The target, a cobalamin biosynthesis protein from Bacillales (possibly one domain of it): MTTWNLKGTKSHLFICNGSSCMRKGGEEVTQAVRDEIGLLGLDEEVHTTRTRCNGRCKDACVVIAYPEGTWYRVDSPEIGRQIVRDMHEPILETHKVYQFVNGEMSPNPAASALVGISKKK

The starting antibody Fv: VH: QVQLVQSGAEVKKPGASVKVSCKAFGYTFIKYLVHWVRQAPGQGLEWVGWILPNNGYTNYAQKFQGRVTMTRDTSISTAYMELSRLRSDDTAVYYCARLMGPETGLDIWGQGTMVTVSS VL: DIQMTQSPSSVSASVGDRVTIACRASESVRNGFNWYQQRPGKAPQLLIYAASKLQSGVPSRFSGSGSGTDFTLTINSLQPEDFATYYCQQQNGPTATFGGGTKLEIK

In silico complex, binder last:
Amino acid sequence: MTTWNLKGTKSHLFICNGSSCMRKGGEEVTQAVRDEIGLLGLDEEVHTTRTRCNGRCKDACVVIAYPEGTWYRVDSPEIGRQIVRDMHEPILETHKVYQFVNGEMSPNPAASALVGISKKK
Amino acid sequence: QVQLVQSGAEVKKPGASVKVSCKAFGYTFIKYLVHWVRQAPGQGLEWVGWILPNNGYTNYAQKFQGRVTMTRDTSISTAYMELSRLRSDDTAVYYCARLMGPETGLDIWGQGTMVTVSS
Amino acid sequence: DIQMTQSPSSVSASVGDRVTIACRASESVRNGFNWYQQRPGKAPQLLIYAASKLQSGVPSRFSGSGSGTDFTLTINSLQPEDFATYYCQQQNGPTATFGGGTKLEIK
Repeated sequence: MTTWNLKGTKSHLFICNGSSCMRKGGEEVTQAVRDEIGLLGLDEEVHTTRTRCNGRCKDACVVIAYPEGTWYRVDSPEIGRQIVRDMHEPILETHKVYQFVNGEMSPNPAASALVGISKKK
Repeated sequence: QVQLVQSGAEVKKPGASVKVSCKAFGYTFIKYLVHWVRQAPGQGLEWVGWILPNNGYTNYAQKFQGRVTMTRDTSISTAYMELSRLRSDDTAVYYCARLMGPETGLDIWGQGTMVTVSS
Repeated sequence: DIQMTQSPSSVSASVGDRVTIACRASESVRNGFNWYQQRPGKAPQLLIYAASKLQSGVPSRFSGSGSGTDFTLTINSLQPEDFATYYCQQQNGPTATFGGGTKLEIK
């Protein structure tokens, strides 16, 4: 049983472990992210949380980064490691499916994200 | 060809500094850690530290904290290690080596740079 | 830092022998545990990574095993080219530590 001291955390990664994400390698992504955090000595700067479904199952596996609010499609453990390394390569940009622009979440054109089902009735 | 090529041997006096370079070929330099490891004559391997070329993050062995600085120039795919306030027991071969990830080990090593510190 | 105690410091053996080199970490190793071979006058070369996985190009007579704090490198059917010094190495979090080395001498 663990209650972490979160003071000093600079980034919080929510790693979707919902059923669809787990079927598409969510456990492997979780381990890769956590292993990379350890490798770089970022345990006190980067916090991770396993979540249930985040409502973007077609983007599996979903990783959400705060405080930026970027939603990633993480389709391999390597992409998870790149998120931790804060990579700015073009490949990582095509995995940012949603991000905040001017205070509002917007789909990223470079990522070819599915719009998804409307919540309006 | 994936390889790391280091700068040539250096002879220094105590109190000086030395800067060793390590140029990467055949792979995406910014993706992977570059470690520095030294070996004094007749001795074992001693870890000095690493740099992540993407963002310049470093981590140094406690023994070298305050005397070592690791930098990089991504435009020429080159990492550097500078060791200051040299003493005779810093005489060693200094290696750079690539780490691809937490589970892969140091798979590519430079040829080593002999640094001799003597009066 | 994690301390690595490597034993023996040297071993003398004949071609065809089975040689075992041990390495003990002062704390449990979470990340990679690796073995390197260094021939005289050369840079080290990776033999084994992740405790038991052979690096590309390494002969199958080399094997690694262990977990936690206790790790072993085994050379089955020793060959003349295996004359070298062997180092264990751990990557526990952001730091790395090498063992003191084992010099393998061929009789």

The site centred on target L39 and L40, two helical leucines flanked by acidic D35, a loop carrying G41 and L42, and the stretch from R85 to E89. VH L33, W50, L99 and P102 and VL Q91 covered the leucines, while VH N54 hydrogen-bonded to the backbone of target R85 and D86. Antibody residues carry a VH or VL label, and numbering is sequential along each chain.

All structures and binding effects described here were computed, and none was measured. Each variant was compared with the template, the best design up to that point.

VH Y57F/VL G93S underperformed in silico. VH Y57 had rested against target L42, and VL G93 had grazed target G38 and L39. One substitution removed a hydroxyl and the other replaced a flexible glycine, but the variant could not be placed reliably, and neither can be singled out.

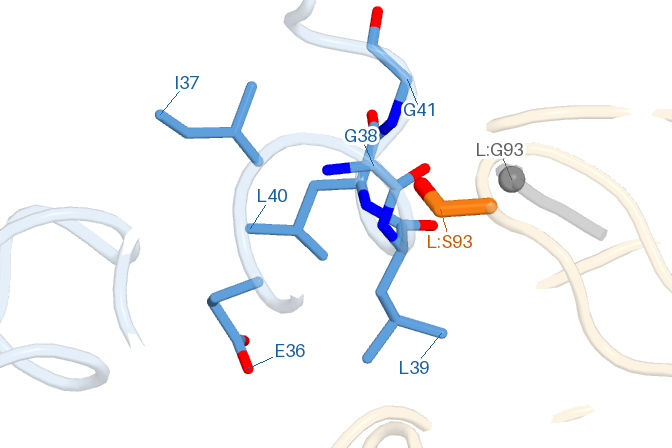
VL G93S overlaid on the template's pose near target G38, L39 and L40, with the old side chain gray, the new one orange and target residues blue. Here and below, any dashes link polar atoms that lie close in one sampled model; the description keeps to bonds found in a majority of the models.

VL N92Y lowered predicted affinity. The asparagine had made no lasting contact with the target, and the variant's binding position was uncertain, so the contacts do not explain the loss.

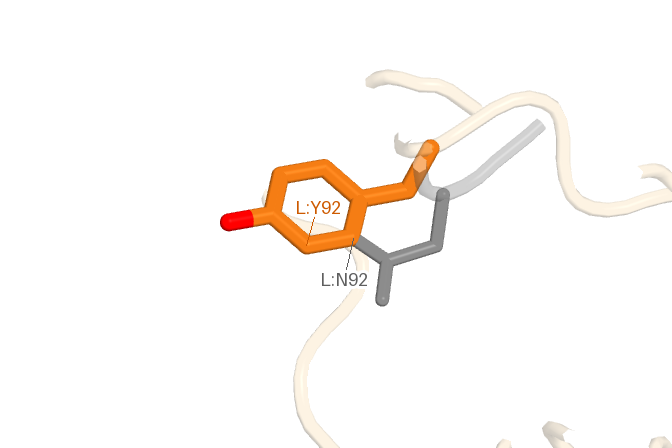
VL N92Y on the template's pose, with no target residue near enough to draw.

VH L52F/G101I was inferior by the score. VH L52 had leaned on target R85, and VH G101 had just reached target L39. Both substitutions added bulk, so crowding is plausible, though no dependable model of the complex emerged to show it.

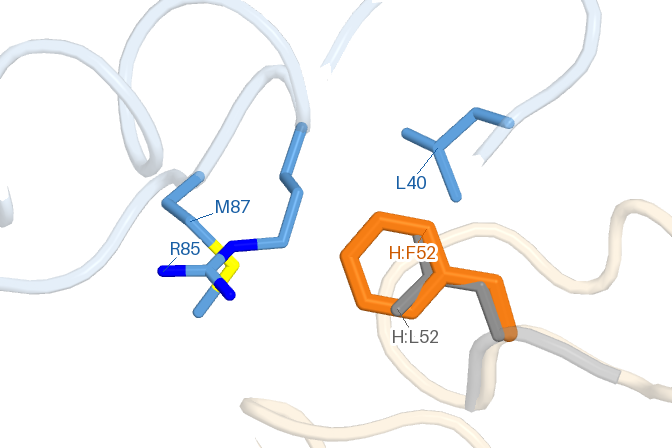
VH L52F superimposed on the template's pose beside target L40, R85 and M87.

With VL N92P, predicted binding was weaker. Like tyrosine at this position, proline yielded no trustworthy arrangement on the target. Two such different replacements faring poorly suggests that the asparagine helped shape CDR-L3 without steadily touching the target.

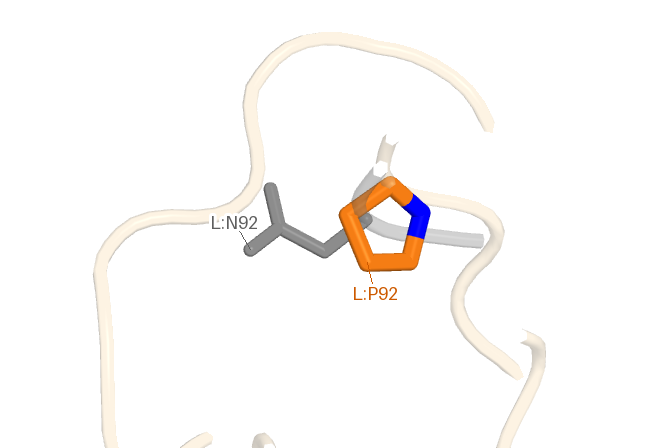
VL N92P on the template's pose, with no target residue within drawing range.

VH I30L/N54M brought a predicted loss. VH I30 had sat against target M87 and E89, and VH N54 had touched M87 alongside its hydrogen bonds to the target backbone. Methionine lacks the amide for those bonds, a likely cost, although the substitutions came together and the new contacts were unresolved.

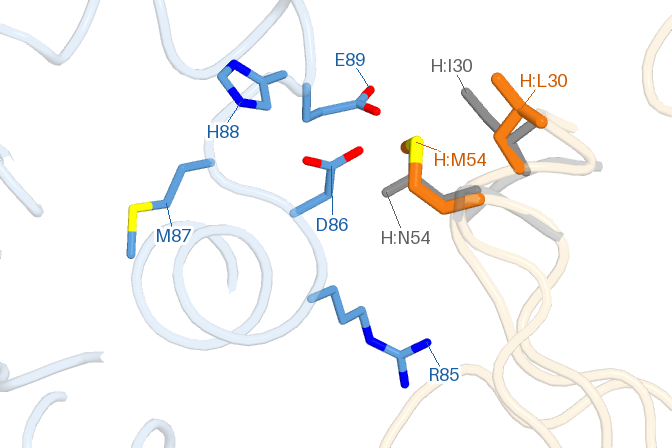
VH I30L/N54M with target residues R85 through E89.

Predicted affinity fell with VH N54H/VL N31D. Histidine may have fitted the backbone of target R85 and D86 less well than asparagine, and VL N31, which had brushed target D35, now shared its negative charge. Either could have mattered, and the modelled complex was too uncertain to decide.

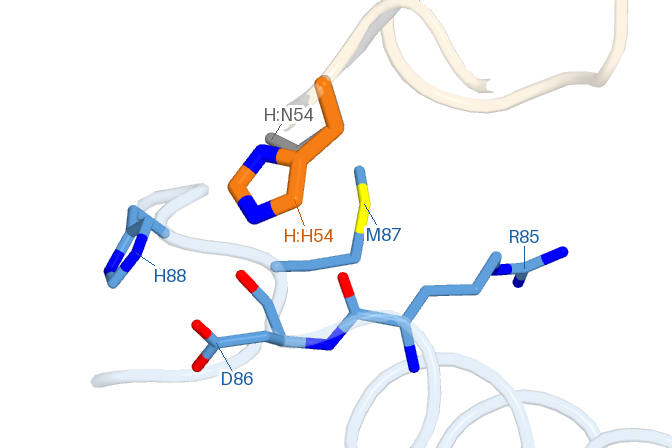
VH N54H overlaid on the template's pose near target R85, D86, M87 and H88.

VL Q91M/G93N underperformed the template in silico. VL Q91 had lain against target L39, with VL G93 lightly touching target G38 and L39. Losing the glutamine's polar tip or the glycine's freedom could have disturbed CDR-L3, but the variant had no clear placement.

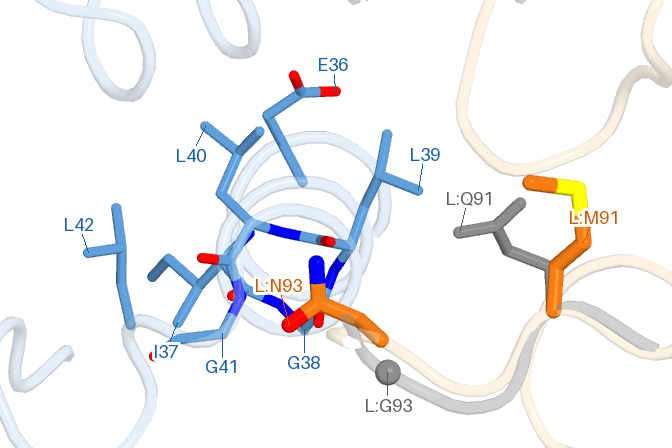
VL Q91M/G93N on the template's pose alongside target E36 through L42.

VL G32F gave a predicted gain and became the template. The glycine had lacked a steady partner, whereas the phenylalanine ring lay against target D35. Elsewhere, VL R30 formed a salt bridge with D35, and VH E103 traded its unfavorable closeness to that aspartate for a salt bridge with target R81. The ring probably filled a gap and helped these charges pair up.

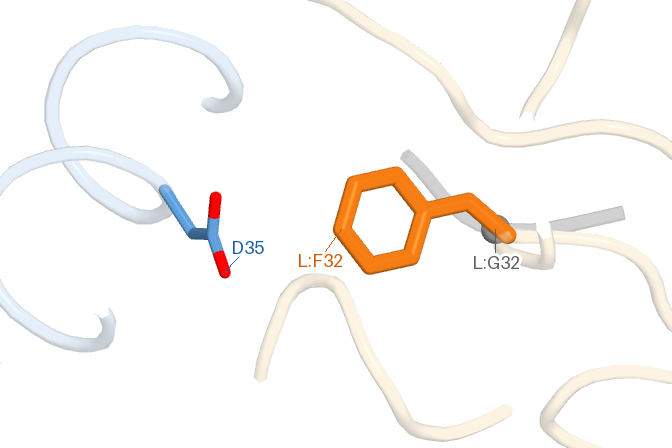
VL G32F beside target D35.

VL R30Y/P94T caused a large predicted loss. VL R30 had supplied the salt bridge to target D35, which neutral tyrosine cannot form, and VL P94 had held its rigid ring against target G41. Both changes could have hurt, and no reliable binding geometry was found.

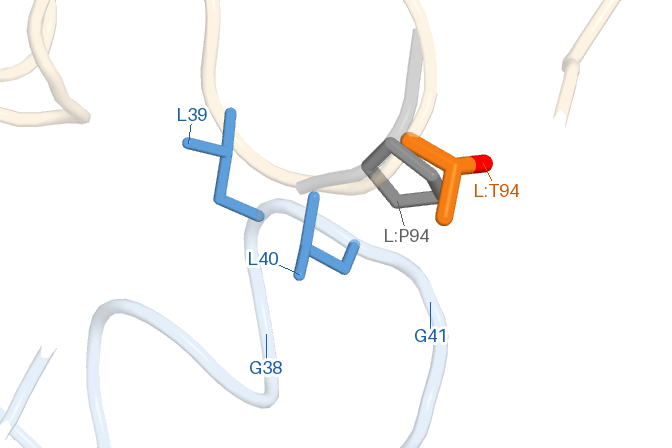
VL P94T laid over the template's pose near target G38 through G41.

With VL G93L, predicted binding was far weaker. The glycine had only skimmed target G38 and L39, and the variant's position could not be settled. Serine and asparagine here had also appeared in losing variants, but leucine isolated the position, suggesting a need for glycine's small size or backbone flexibility.

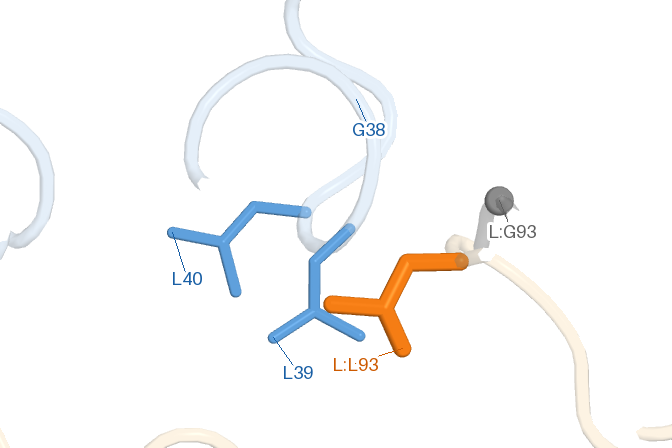
VL G93L on the template's pose next to target G38, L39 and L40.

VH T28S/Y57R outperformed the template in silico, and both substitutions were carried forward. VH position 28 grazed target E89 before and after. VH Y57 had by now only a faint contact with target L42, but arginine packed against that leucine, hydrogen-bonded to the backbone of target L40 and G41, and formed a salt bridge with target E45. A long, positively tipped side chain suits a loop offering carbonyls and an acid, making arginine the likelier contributor, although it was not tested alone.

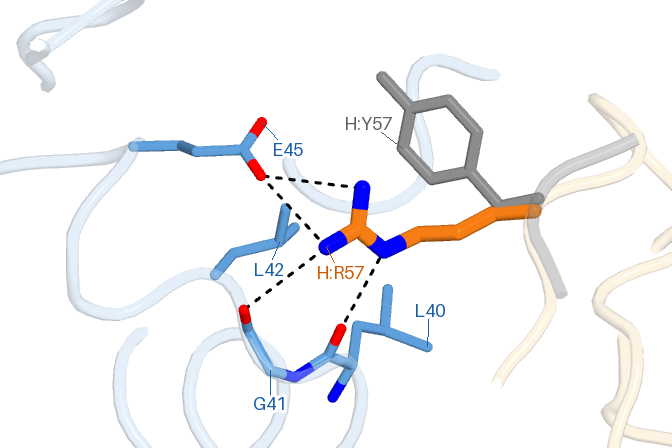
VH Y57R with target L40, G41, L42 and E45.

VH Y32D/M100Q left predicted affinity about level, so the template stayed. Both positions had been in marginal contact with target R85. VH D32 remained so, while VH Q100 made a backbone hydrogen bond to it, with no net benefit for the pair.

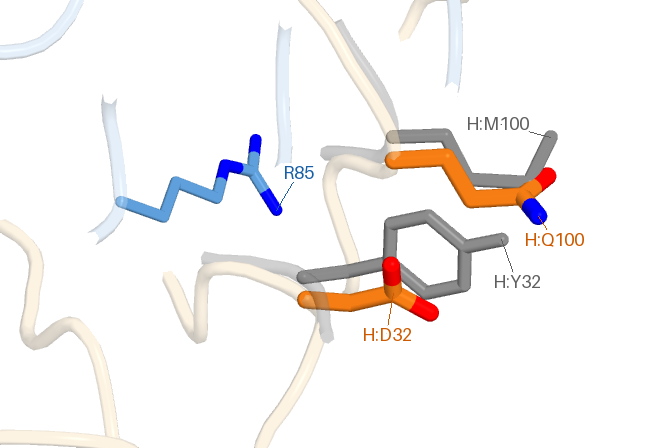
VH Y32D/M100Q near target R85.

VH K31R/G101N was superior by the score and took over as template. VH R31 kept the backbone hydrogen bond that lysine had made to target R85 but lost its packing against target M87. VH N101 rested against target R81, where glycine had merely grazed target L39. Meanwhile, VH E103 lost its salt bridge to R81 and again sat near target D35. The new packing may have helped, but this mixed exchange does not fully explain the gain.

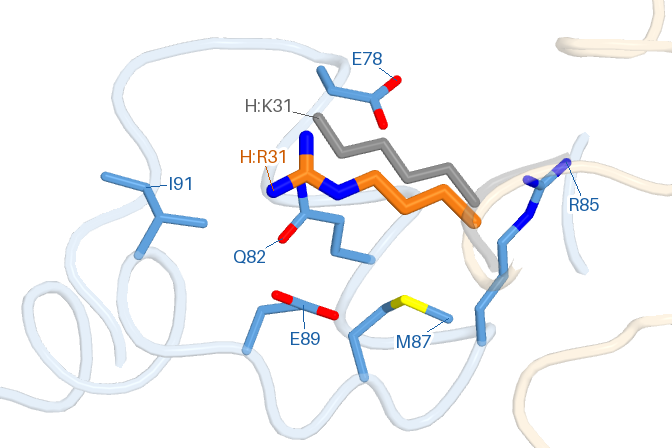
VH K31R among target E78, Q82, R85, M87, E89 and I91.

Predicted binding weakened with VH N55Y/M100D. VH N55 had scarcely touched target R85, whereas tyrosine hydrogen-bonded to target D86 and packed against it and target H88. However, VH N54 lost its contacts with target D86 and M87, and VH I30 left target E89. VH D100 kept the backbone bond to R85 that methionine made in this template, but brought a negative charge near target E78. Repulsion and disturbed neighbors may both have contributed.

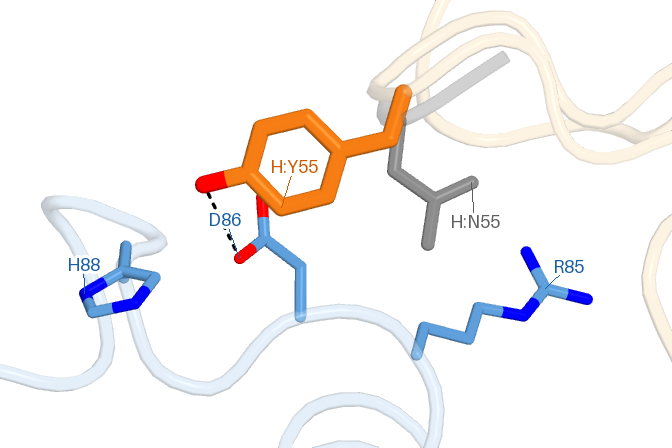
VH N55Y beside target R85, D86 and H88.

VH P102E sent predicted affinity sharply down. Proline had fitted against target D35 and L39. Glutamate still touched D35 and gained a salt bridge with target R81, but it gave up the leucine and put its charge close to target D35 and E36. The antibody shifted, VH N54 lost both bonds to the target backbone, and VH I30 lost target E89. Repulsion and the loss of proline's rigidity probably outweighed the new bridge.

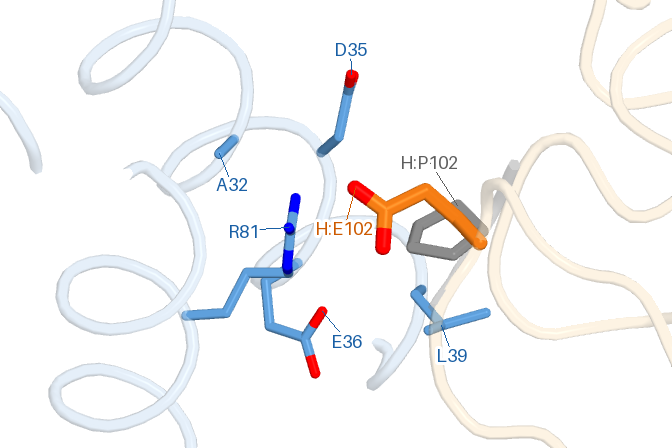
VH P102E among target A32, D35, E36, L39 and R81.

VH N55R was inferior by the score. Arginine replaced a glancing contact with target R85 by a salt bridge to target D86, yet VH N54 again lost D86 and M87, and VH I30 lost target E89. The same losses had accompanied tyrosine, suggesting that a large side chain here engages the target at its neighbors' expense.

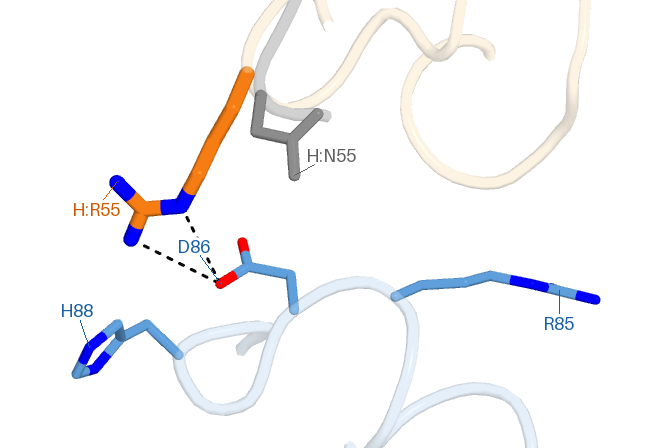
VH N55R beside target R85, D86 and H88.

The best design overall combined VH T28S/K31R/Y57R/G101N with VL G32F: VH: QVQLVQSGAEVKKPGASVKVSCKAFGYSFIRYLVHWVRQAPGQGLEWVGWILPNNGRTNYAQKFQGRVTMTRDTSISTAYMELSRLRSDDTAVYYCARLMNPETGLDIWGQGTMVTVSS VL: DIQMTQSPSSVSASVGDRVTIACRASESVRNFFNWYQQRPGKAPQLLIYAASKLQSGVPSRFSGSGSGTDFTLTINSLQPEDFATYYCQQQNGPTATFGGGTKLEIK

Its predicted binding was far stronger than that of the starting design, with moderate confidence in the modelled interface.

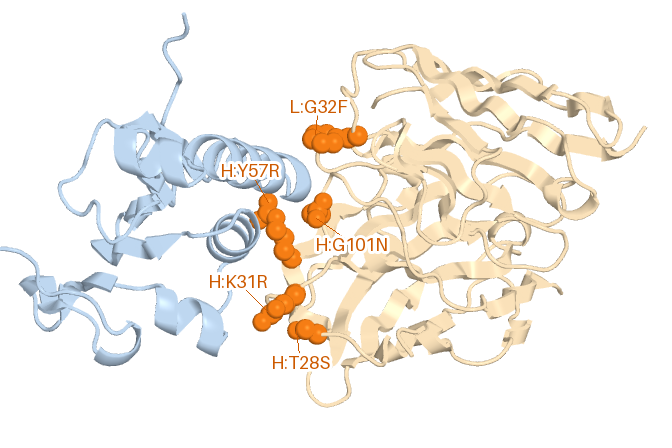
The whole final complex, with the target pale blue, the antibody pale orange and side chains that differ from the start as orange spheres.

For this target, the predictions favored a largely hydrophobic cover over target L39 and L40, supplied by VH L33, W50, L52, L99 and P102 with VL Q91. Around it they favored positive side chains facing acids, VH R57 at target E45 and VL R30 at target D35, plus an aromatic ring at VL 32. Small amides served at VH N54, bonded to the backbone of target R85 and D86, and at VH N101, against target R81, though the latter arrived together with VH R31. The predictions also favored keeping VL N92, G93 and probably P94. They disfavored bulk at VH 55 and added negative charge near the target's acids, most clearly at VH 102, where a new salt bridge did not make up for the contacts lost.